# Mutations in an antibody Fv modelled against Pcc1

The target was transcription factor Pcc1 from a Desulfurococcaceae archaeon.

Target sequence (residues written without a prefix): MRLGITYRVRADSSVLNALHRALVPEILSLPSTCTGEVSTTQSDLVILVECSSLSKLRAVNNNLIGLVILLLRIVGELSNDRDST

Starting Fv (heavy chain H: and light chain L:, each numbered sequentially): VH: DVQLQESGPSLVKPSQTLSLTCSVTGDGINSIVVSWIRKFPGNRLEYMGFVLNDGSAEYNPSLKSRISITRDTSKNQYYLDLNSVTTEDTATYYCANSTLKYWGQGTLVTVSA VL: DIVLTQSPATLSVTPGNSVSLSCRASQSILEALHWYQQKSHESPRLLIKYVSTLLSGIPSRFSGSGSGTDFTLSINSVETEDFGMYFCQQSFDILKTFGGGTKLEIK

Predicted complex (target, then binder):
């Protein structure tokens, strides 16, 4: 069973580009049973992951969500945080 | 691995609607994000659009007034409808997964009177 | 829209020689550039993702380089099975675009 999850992160374009650059290595290191992509729309960064099983998707998902949250905190602090989170 | 296969008519008359089906089998038959791409006779590839897991779709601006991409998750089928076709819509139509790693074999659709 | 311009349109080469194919983007796409091969009557085959990462089963004579707006696919010592169409494709924008292609043909 191949399953997919899509994440959508909304932020300023400079933050989205920084996230894009930081996430490419993680996409490239996905298990061979998974595929992934990072892309942008006008105001969103979109992360797509597809895996051969739910257990593999869950493992990748847990890792990616944690990393995205960490990167958003780091990038937000360097950009002199605005009032939104 | 994922297997995708396009199906539908090979001949469509001008002004009609071209309707194609992408059937997905193998691993990952649920929650697949499917894209549609076409290849014109001159070897030009055009990304047509996709439909996400929530049913929302994004379309190539050049097609936005004529295209609809939908899905039936209970059947693992994805649909392309292209309205008001002309001979310039003659192409080989492919469905693929979101990252364009897995492709169907393609189906040639000829638009002629 | 992000326009990808491939050059040359046609490249004639004697097997055994090396070639480079160019892809230029109308704006920076970071490293979100992928390369496909398509032979007659076949579906496109993904060769390289994210500029330089070869997919499993792709011969090591294929390599990619570049970043931002200028990208290159190199084939070291072209073999007869390498002839066909080559496309670049960007995924920086969720609405993907393809280059116009380079036809690699026997000289």
């Amino acid at each position: 069973m191949r399953l997919g999850i899509t994440y959508r992160v909304r932020a300023d374009s400079s933050v989205l580009n920084a996230l894009h650059r930081a996430l490419v290595p993680e996409i490239l290191s996905l298990p061979s049973t998974c595929t992934g992509e990072v892309s942008t729309t006008q105001s969103d960064l979109v992360i797509l992951v597809e895996c051969s099983s739910l257990s593999k998707l869950r493992a990748v998902n847990n890792n990616l969500i944690g990393l995205v949250i960490l990167l958003l905190r780091i990038v937000g602090e360097l950009s002199n945080d605005r009032d939104s989170t | 691995d994922v297997q995708l296969q396009e199906s539908g008519p090979s001949l469509v008359k001008p002004s009609q609607t071209l309707s194609l089906t992408c059937s997905v089998t193998g691993d990952g038959i649920n929650s697949i994000v499917v894209s549609w791409i076409r290849k014109f006779p001159g070897n030009r590839l055009e990304y047509m659009g996709f439909v996400l897991n929530d049913g929302s779709a994004e379309y190539n601006p050049s097609l936005k007034s004529r295209i609809s991409i939908t899905r039936d998750t209970s059947k693992n089928q994805y649909y392309l409808d292209l309205n008001s076709v002309t001979t310039e819509d003659t192409a080989t139509y492919y469905c693929a997964n979101s990252t364009l790693k897995y492709w169907g074999q393609g189906t040639l659709v000829t638009v002629s009177a | 829209d992000i326009v990808l311009t491939q050059s040359p349109a046609t490249l004639s080469v004697t097997p055994g020689n090396s070639v480079s194919l160019s892809c230029r983007a109308s704006q920076s796409i970071l490293e979100a550039l992928h390369w496909y091969q398509q032979k007659s009557h076949e579906s496109p085959r993904l060769l390289i993702k994210y500029v330089s990462t070869l997919l499993s089963g792709i011969p090591s004579r294929f390599s990619g380089s570049g970043s931002g707006t200028d990208f290159t696919l190199s084939i070291n010592s072209v073999e007869t099975e390498d002839f066909g169409m080559y496309f670049c494709q960007q995924s920086f924008d969720i609405l993907k675009t393809f280059g116009g292609g380079t036809k690699l043909e026997i000289k």

All structures and binding outcomes described here were computed rather than measured.

## Round 1: L:S91N

With L:S91N introduced, predicted affinity fell relative to the starting design, which remained the baseline. L:Ser91, in CDR-L3, had rested against target Glu37. The variant could not be placed reliably, and the larger amide may have crowded this spot.

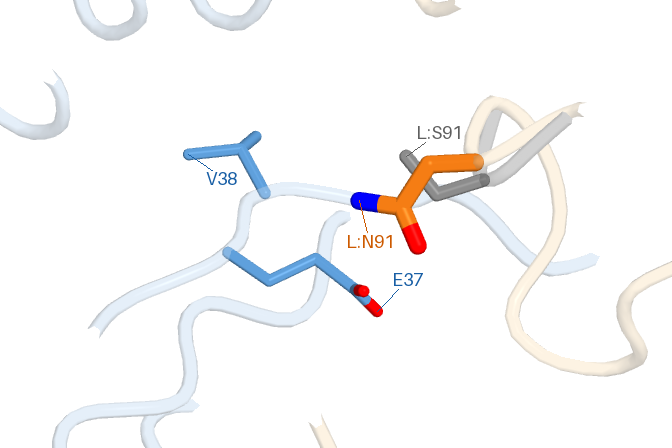
L:S91N overlaid on the baseline pose near Glu37 and Val38, with the old side chain gray, the new one orange and target residues blue. Throughout, dashed lines are the polar contacts of just the one model drawn; the text counts only contacts that most of the models share.

## Round 2: H:I32R

Checked in silico, H:I32R looked like a downgrade and was dropped. H:Ile32, in CDR-H1, had lain against target Arg2. No dependable pose emerged, possibly because the mutation put one positive charge beside another.

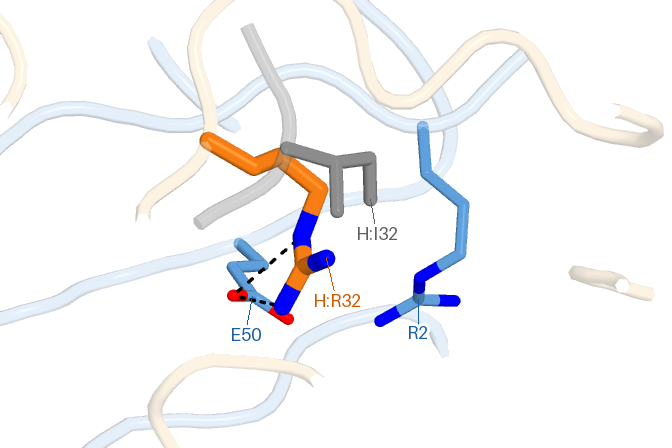
H:I32R with target Arg2 and Glu50.

## Round 3: L:I94N

Variant L:I94N behaved as a compromised binder in the model and was discarded. L:Ile94, in CDR-L3, had formed a backbone-to-backbone hydrogen bond with Thr40 while contacting Thr41 and Val46. The new pose was uncertain. Asparagine can offer the same backbone bond, so loss of nonpolar packing was the likelier cause.

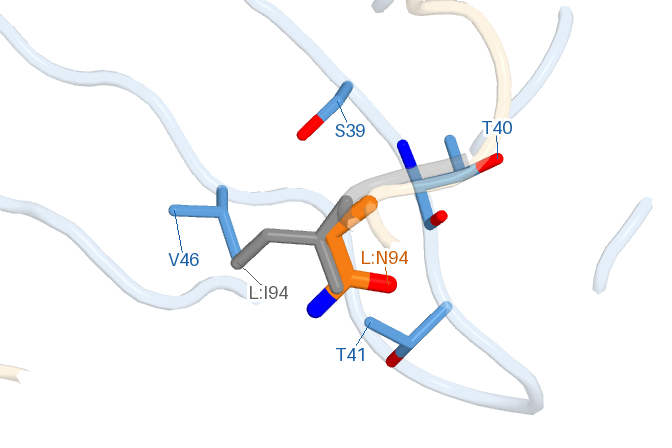
L:I94N with target Ser39, Thr40, Thr41 and Val46.

## Round 4: H:G28L and L:Y50E

With H:G28L and L:Y50E introduced, predicted affinity fell, and neither was kept. H:Gly28, in CDR-H1, had shared a backbone hydrogen bond with Arg2. L:Tyr50, in CDR-L2, had covered Val24, Ile27 and Leu28 and hydrogen-bonded to the Val38 backbone. The variant found no clear placement. A carboxylate would suit that hydrophobic patch poorly, although the leucine may also have contributed.

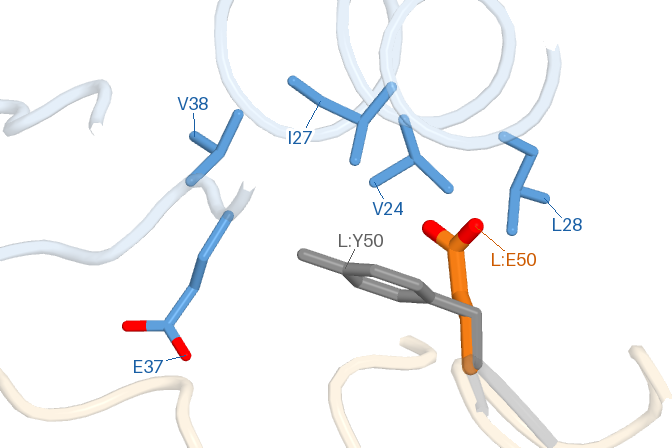
L:Y50E overlaid on the baseline pose near Val24, Ile27, Leu28 and Val38.

## Round 5: L:K96F

The computed result for L:K96F was a downgrade, leaving the baseline unchanged. L:Lys96, in CDR-L3, had formed a salt bridge with Glu37. Phenylalanine cannot pair with that charge, which may explain why the modelled complex became ill defined.

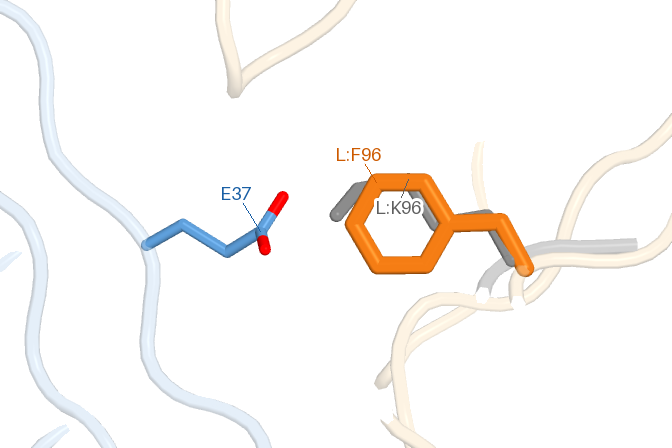
L:K96F overlaid on the baseline pose near Glu37.

## Round 6: L:Y50D and L:T53S

The variant with L:Y50D and L:T53S was predicted to be a poorer binder and was set aside. These CDR-L2 residues had both contacted Leu28, with the tyrosine also reaching Val24, Ile27 and Val38. No reliable pose was obtained. Both mutations removed nonpolar surface from this patch, but their effects could not be separated.

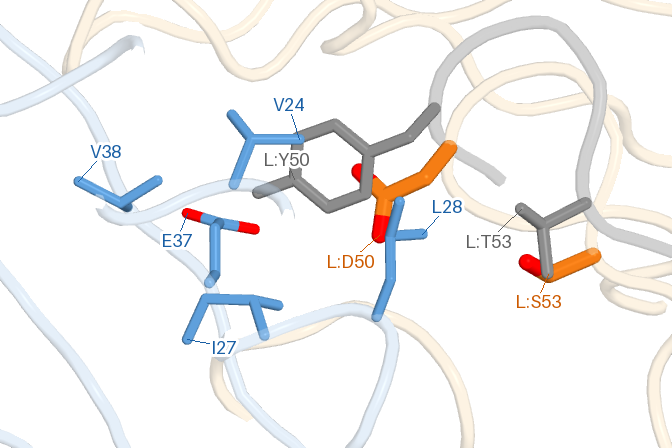
L:Y50D and L:T53S with target Val24, Ile27, Leu28 and Val38.

## Round 7: L:F92T

With L:F92T introduced, predicted affinity declined, so phenylalanine stayed. L:Phe92, in CDR-L3, had leaned on the helix residue His20 and hydrogen-bonded to Thr40 through its backbone. The variant's position was unresolved. Threonine was probably too short to replace the ring against His20.

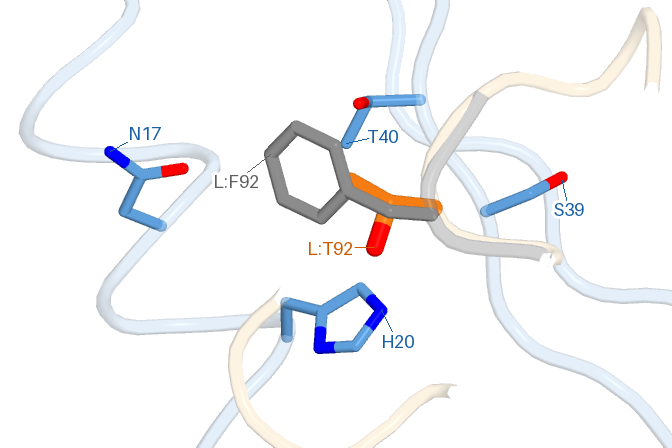
L:F92T with target Asn17, His20 and Thr40.

## Round 8: H:G28D and L:S91H

In silico, H:G28D with L:S91H looked like a downgrade and was not retained. The baseline had a backbone bond from H:Gly28 to Arg2 and a contact between L:Ser91 and Glu37, whereas the variant lacked a trustworthy pose. Crowding at L:91 would agree with round 1, but the aspartate could also have been responsible.

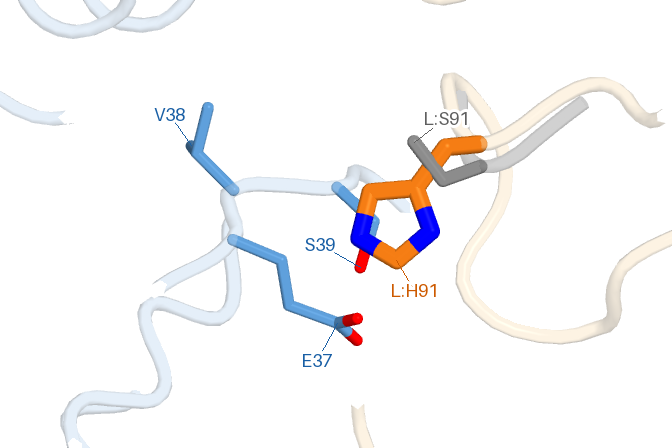
L:S91H with target Glu37, Val38 and Ser39.

## Round 9: L:Y50F

Variant L:Y50F behaved as a weaker binder in the prediction and was dropped. Phenylalanine kept the ring that had covered Val24, Ile27 and Leu28 but lacked the hydroxyl, and it gave no convincing pose. This suggested that the hydrogen bond to the Val38 backbone mattered, a bond the shorter acidic replacements would also have struggled to make.

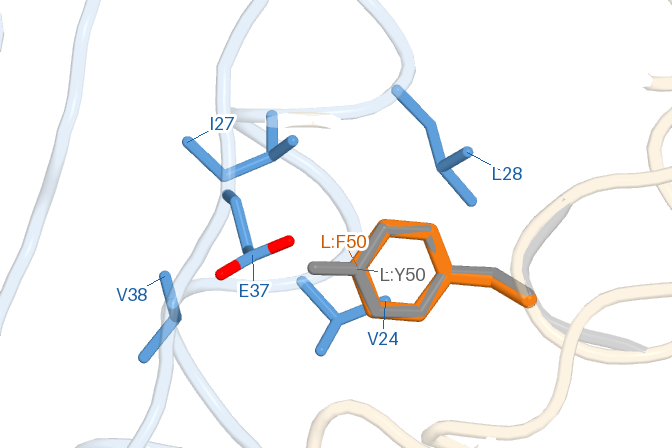
L:Y50F overlaid on the baseline pose near Val24, Ile27, Leu28 and Val38.

## Round 10: H:S98D

With H:S98D introduced, predicted affinity fell, and the baseline stood. H:Ser98, in CDR-H3, had touched Leu48 and hydrogen-bonded to Glu50. The variant could not be positioned with confidence, plausibly because aspartate was repelled by Glu50 and nearby Glu37.

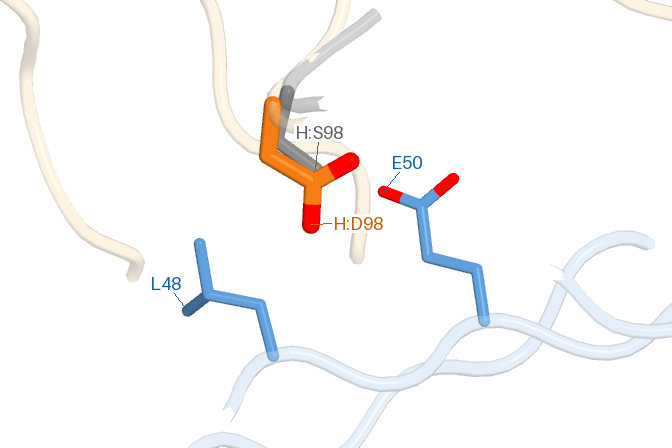
H:S98D with target Leu48 and Glu50.

## Round 11: H:S98R

Checked in silico, H:S98R looked like an upgrade and became the baseline. Arginine kept the Leu48 contact and replaced serine's hydrogen bond to Glu50 with packing and a salt bridge at Glu37. The H:Asn97 bond to Glu50 and the H:Thr99 contact with Gly36 were lost. Charge pairing on this acidic strand surface apparently outweighed those losses.

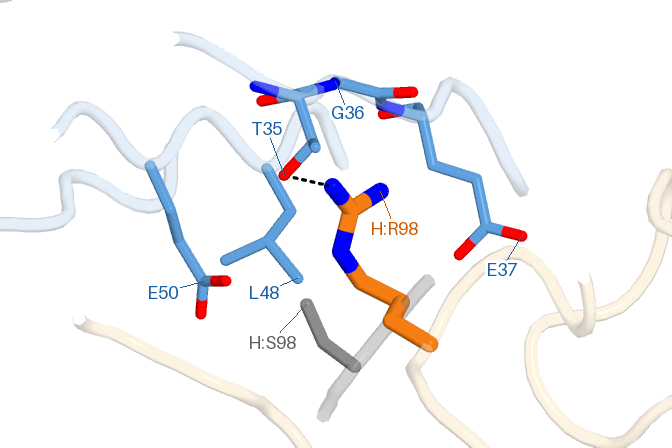
H:S98R with target Gly36, Glu37, Leu48 and Glu50.

## Round 12: H:I29Q and H:S31L

The variant with H:I29Q and H:S31L was modelled as a severely compromised binder and was discarded. In the baseline CDR-H1, H:Ile29 had no consistent target contact, while H:Ser31 lay against Arg2 and Leu3. No credible pose was found. Leucine may have crowded the target's N-terminus, or glutamine may have unsettled the binder loop.

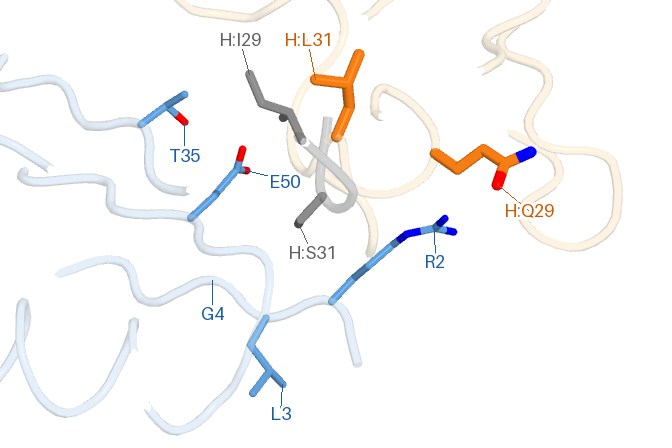
H:I29Q and H:S31L overlaid on the baseline pose near Arg2, Leu3 and Gly4.

## Round 13: H:I32Y and L:F92S

With H:I32Y and L:F92S introduced, predicted affinity fell, and both were rejected. H:Ile32 had only grazed Glu50 in this baseline, while L:Phe92 had contacted His20 and Thr40 and bonded to the latter through its backbone. The variant's placement was uncertain. Loss of the L:92 ring fitted round 7, although the bulkier H:Tyr32 could have shared the blame.

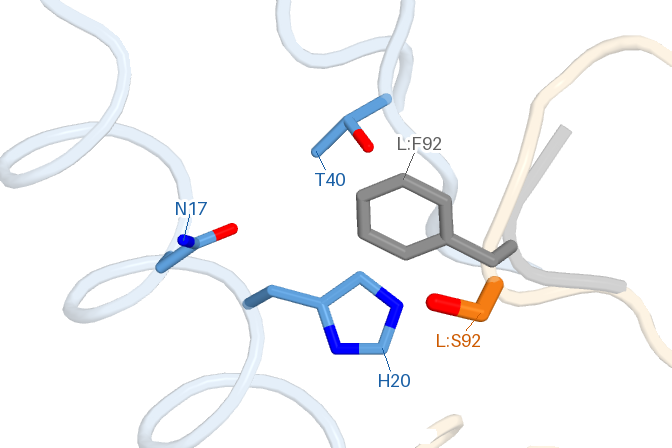
L:F92S with target Asn17, His20 and Thr40.

## Round 14: H:V33L and H:R98Y

H:V33L with H:R98Y was computed to be a downgrade and was not carried forward. H:Val33, in CDR-H1, had lightly brushed Leu48 and Glu50, and H:Arg98 had contacted Leu48 and paired with Glu37. The modelled complex was poorly defined. Tyrosine could not supply the salt bridge, a likely cost, though the leucine was not tested alone.

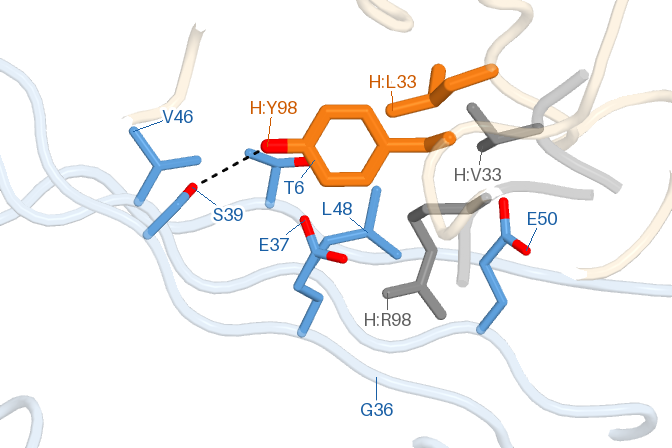
H:V33L and H:R98Y with target Glu37, Leu48 and Glu50.

## Round 15: L:L30N

Variant L:L30N behaved as an improved binder in the model and became the baseline. L:Leu30, in CDR-L1, had rested against Asn17, His20 and Arg21. Asparagine hydrogen-bonded to each of them and still packed against Arg21. An amide of similar size seemed to match this polar helix face better than a hydrocarbon.

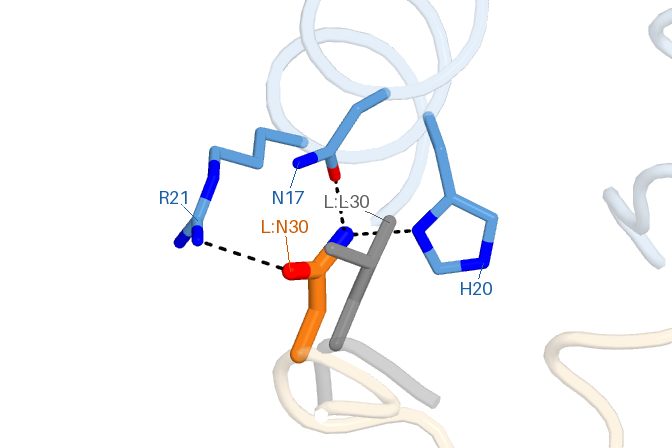
L:L30N with target Asn17, His20 and Arg21.

## Round 16: H:D54S

With H:D54S introduced, predicted affinity fell sharply, so aspartate was retained. Neither side chain at this CDR-H2 position made a persistent target contact. Elsewhere, the framework residue L:Lys49 lost its contact with Leu28. The contacts did not explain so large a drop.

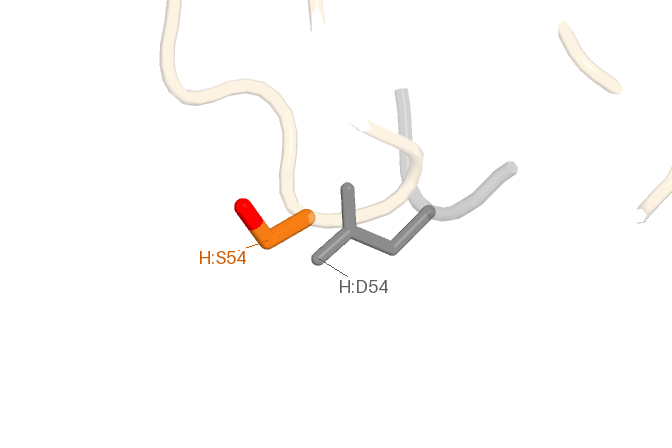
H:D54S, with no target residue close enough to be drawn.

## Round 17: L:N30Y

Checked in silico, L:N30Y looked like a downgrade, and asparagine was kept. Tyrosine still lay against Arg21, but the hydrogen bonds to Asn17, His20 and Arg21 disappeared and the pose shifted. The ring was probably too large to present a polar group where the compact amide had.

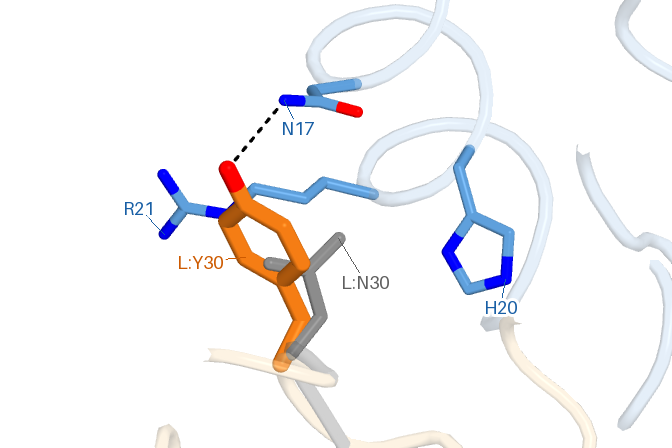
L:N30Y with target Asn17, His20 and Arg21.

## Round 18: H:G28S and H:T99Q

The variant with H:G28S and H:T99Q was predicted to be an improved binder and became the baseline. H:Gly28 had by then made only marginal contact with Arg2, whereas serine hydrogen-bonded to it. In CDR-H3, H:Thr99 had again been resting against Gly36, and the longer glutamine formed a hydrogen bond to that residue's backbone. Either new bond could have accounted for the gain.

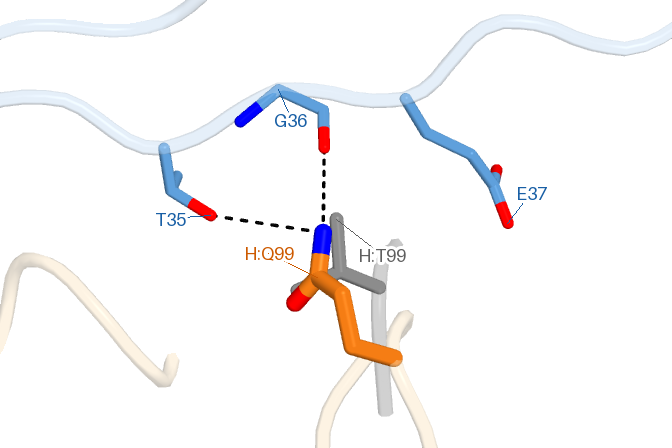
H:T99Q with target Thr35, Gly36 and Glu37.

## Final design

The best design carried H:G28S, H:S98R, H:T99Q and L:L30N. It was predicted to bind far better than the starting Fv, and its interface was modelled with moderate confidence.

Final sequence: VH: DVQLQESGPSLVKPSQTLSLTCSVTGDSINSIVVSWIRKFPGNRLEYMGFVLNDGSAEYNPSLKSRISITRDTSKNQYYLDLNSVTTEDTATYYCANRQLKYWGQGTLVTVSA VL: DIVLTQSPATLSVTPGNSVSLSCRASQSINEALHWYQQKSHESPRLLIKYVSTLLSGIPSRFSGSGSGTDFTLSINSVETEDFGMYFCQQSFDILKTFGGGTKLEIK

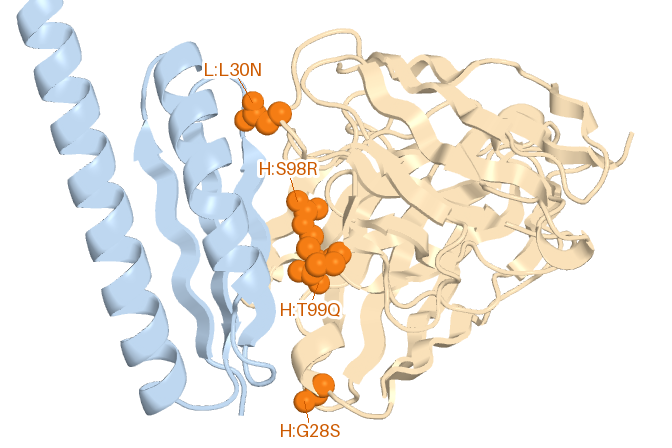
The final complex, with the target pale blue, the binder pale orange and side chains that differ from the start as orange spheres.

## What the predictions favored against Pcc1

On the target's strands, the predictions favored positive charge at Glu37, supplied by H:Arg98 and L:Lys96, and a small serine nearby at L:91. At Thr40, they favored backbone pairing with CDR-L3, supported by an aromatic L:Phe92 against His20 and an aliphatic L:Ile94 against Thr41 and Val46.

The helical surface called for different chemistry along its length. Polar Asn17, His20 and Arg21 were best matched by a compact amide at L:30. Hydrophobic Val24 and Leu28 were best served by tyrosine at L:50, which outperformed phenylalanine even though its bond to Val38 was not seen in the final model.

H:Ser28 at Arg2 and H:Gln99 at Gly36 were favored as a pair of neutral hydrogen-bonding residues. Aliphatic H:Ile29 and H:Ile32 lay against Arg2 in the final model, with H:Val33 against Leu48.

The predictions argued against acid at H:98, arginine at H:32, removal of either charge facing Glu37, and small polar replacements at L:50, L:92 or L:94. They also favored keeping H:Asp54, showing that a residue without steady target contact was not necessarily free to change.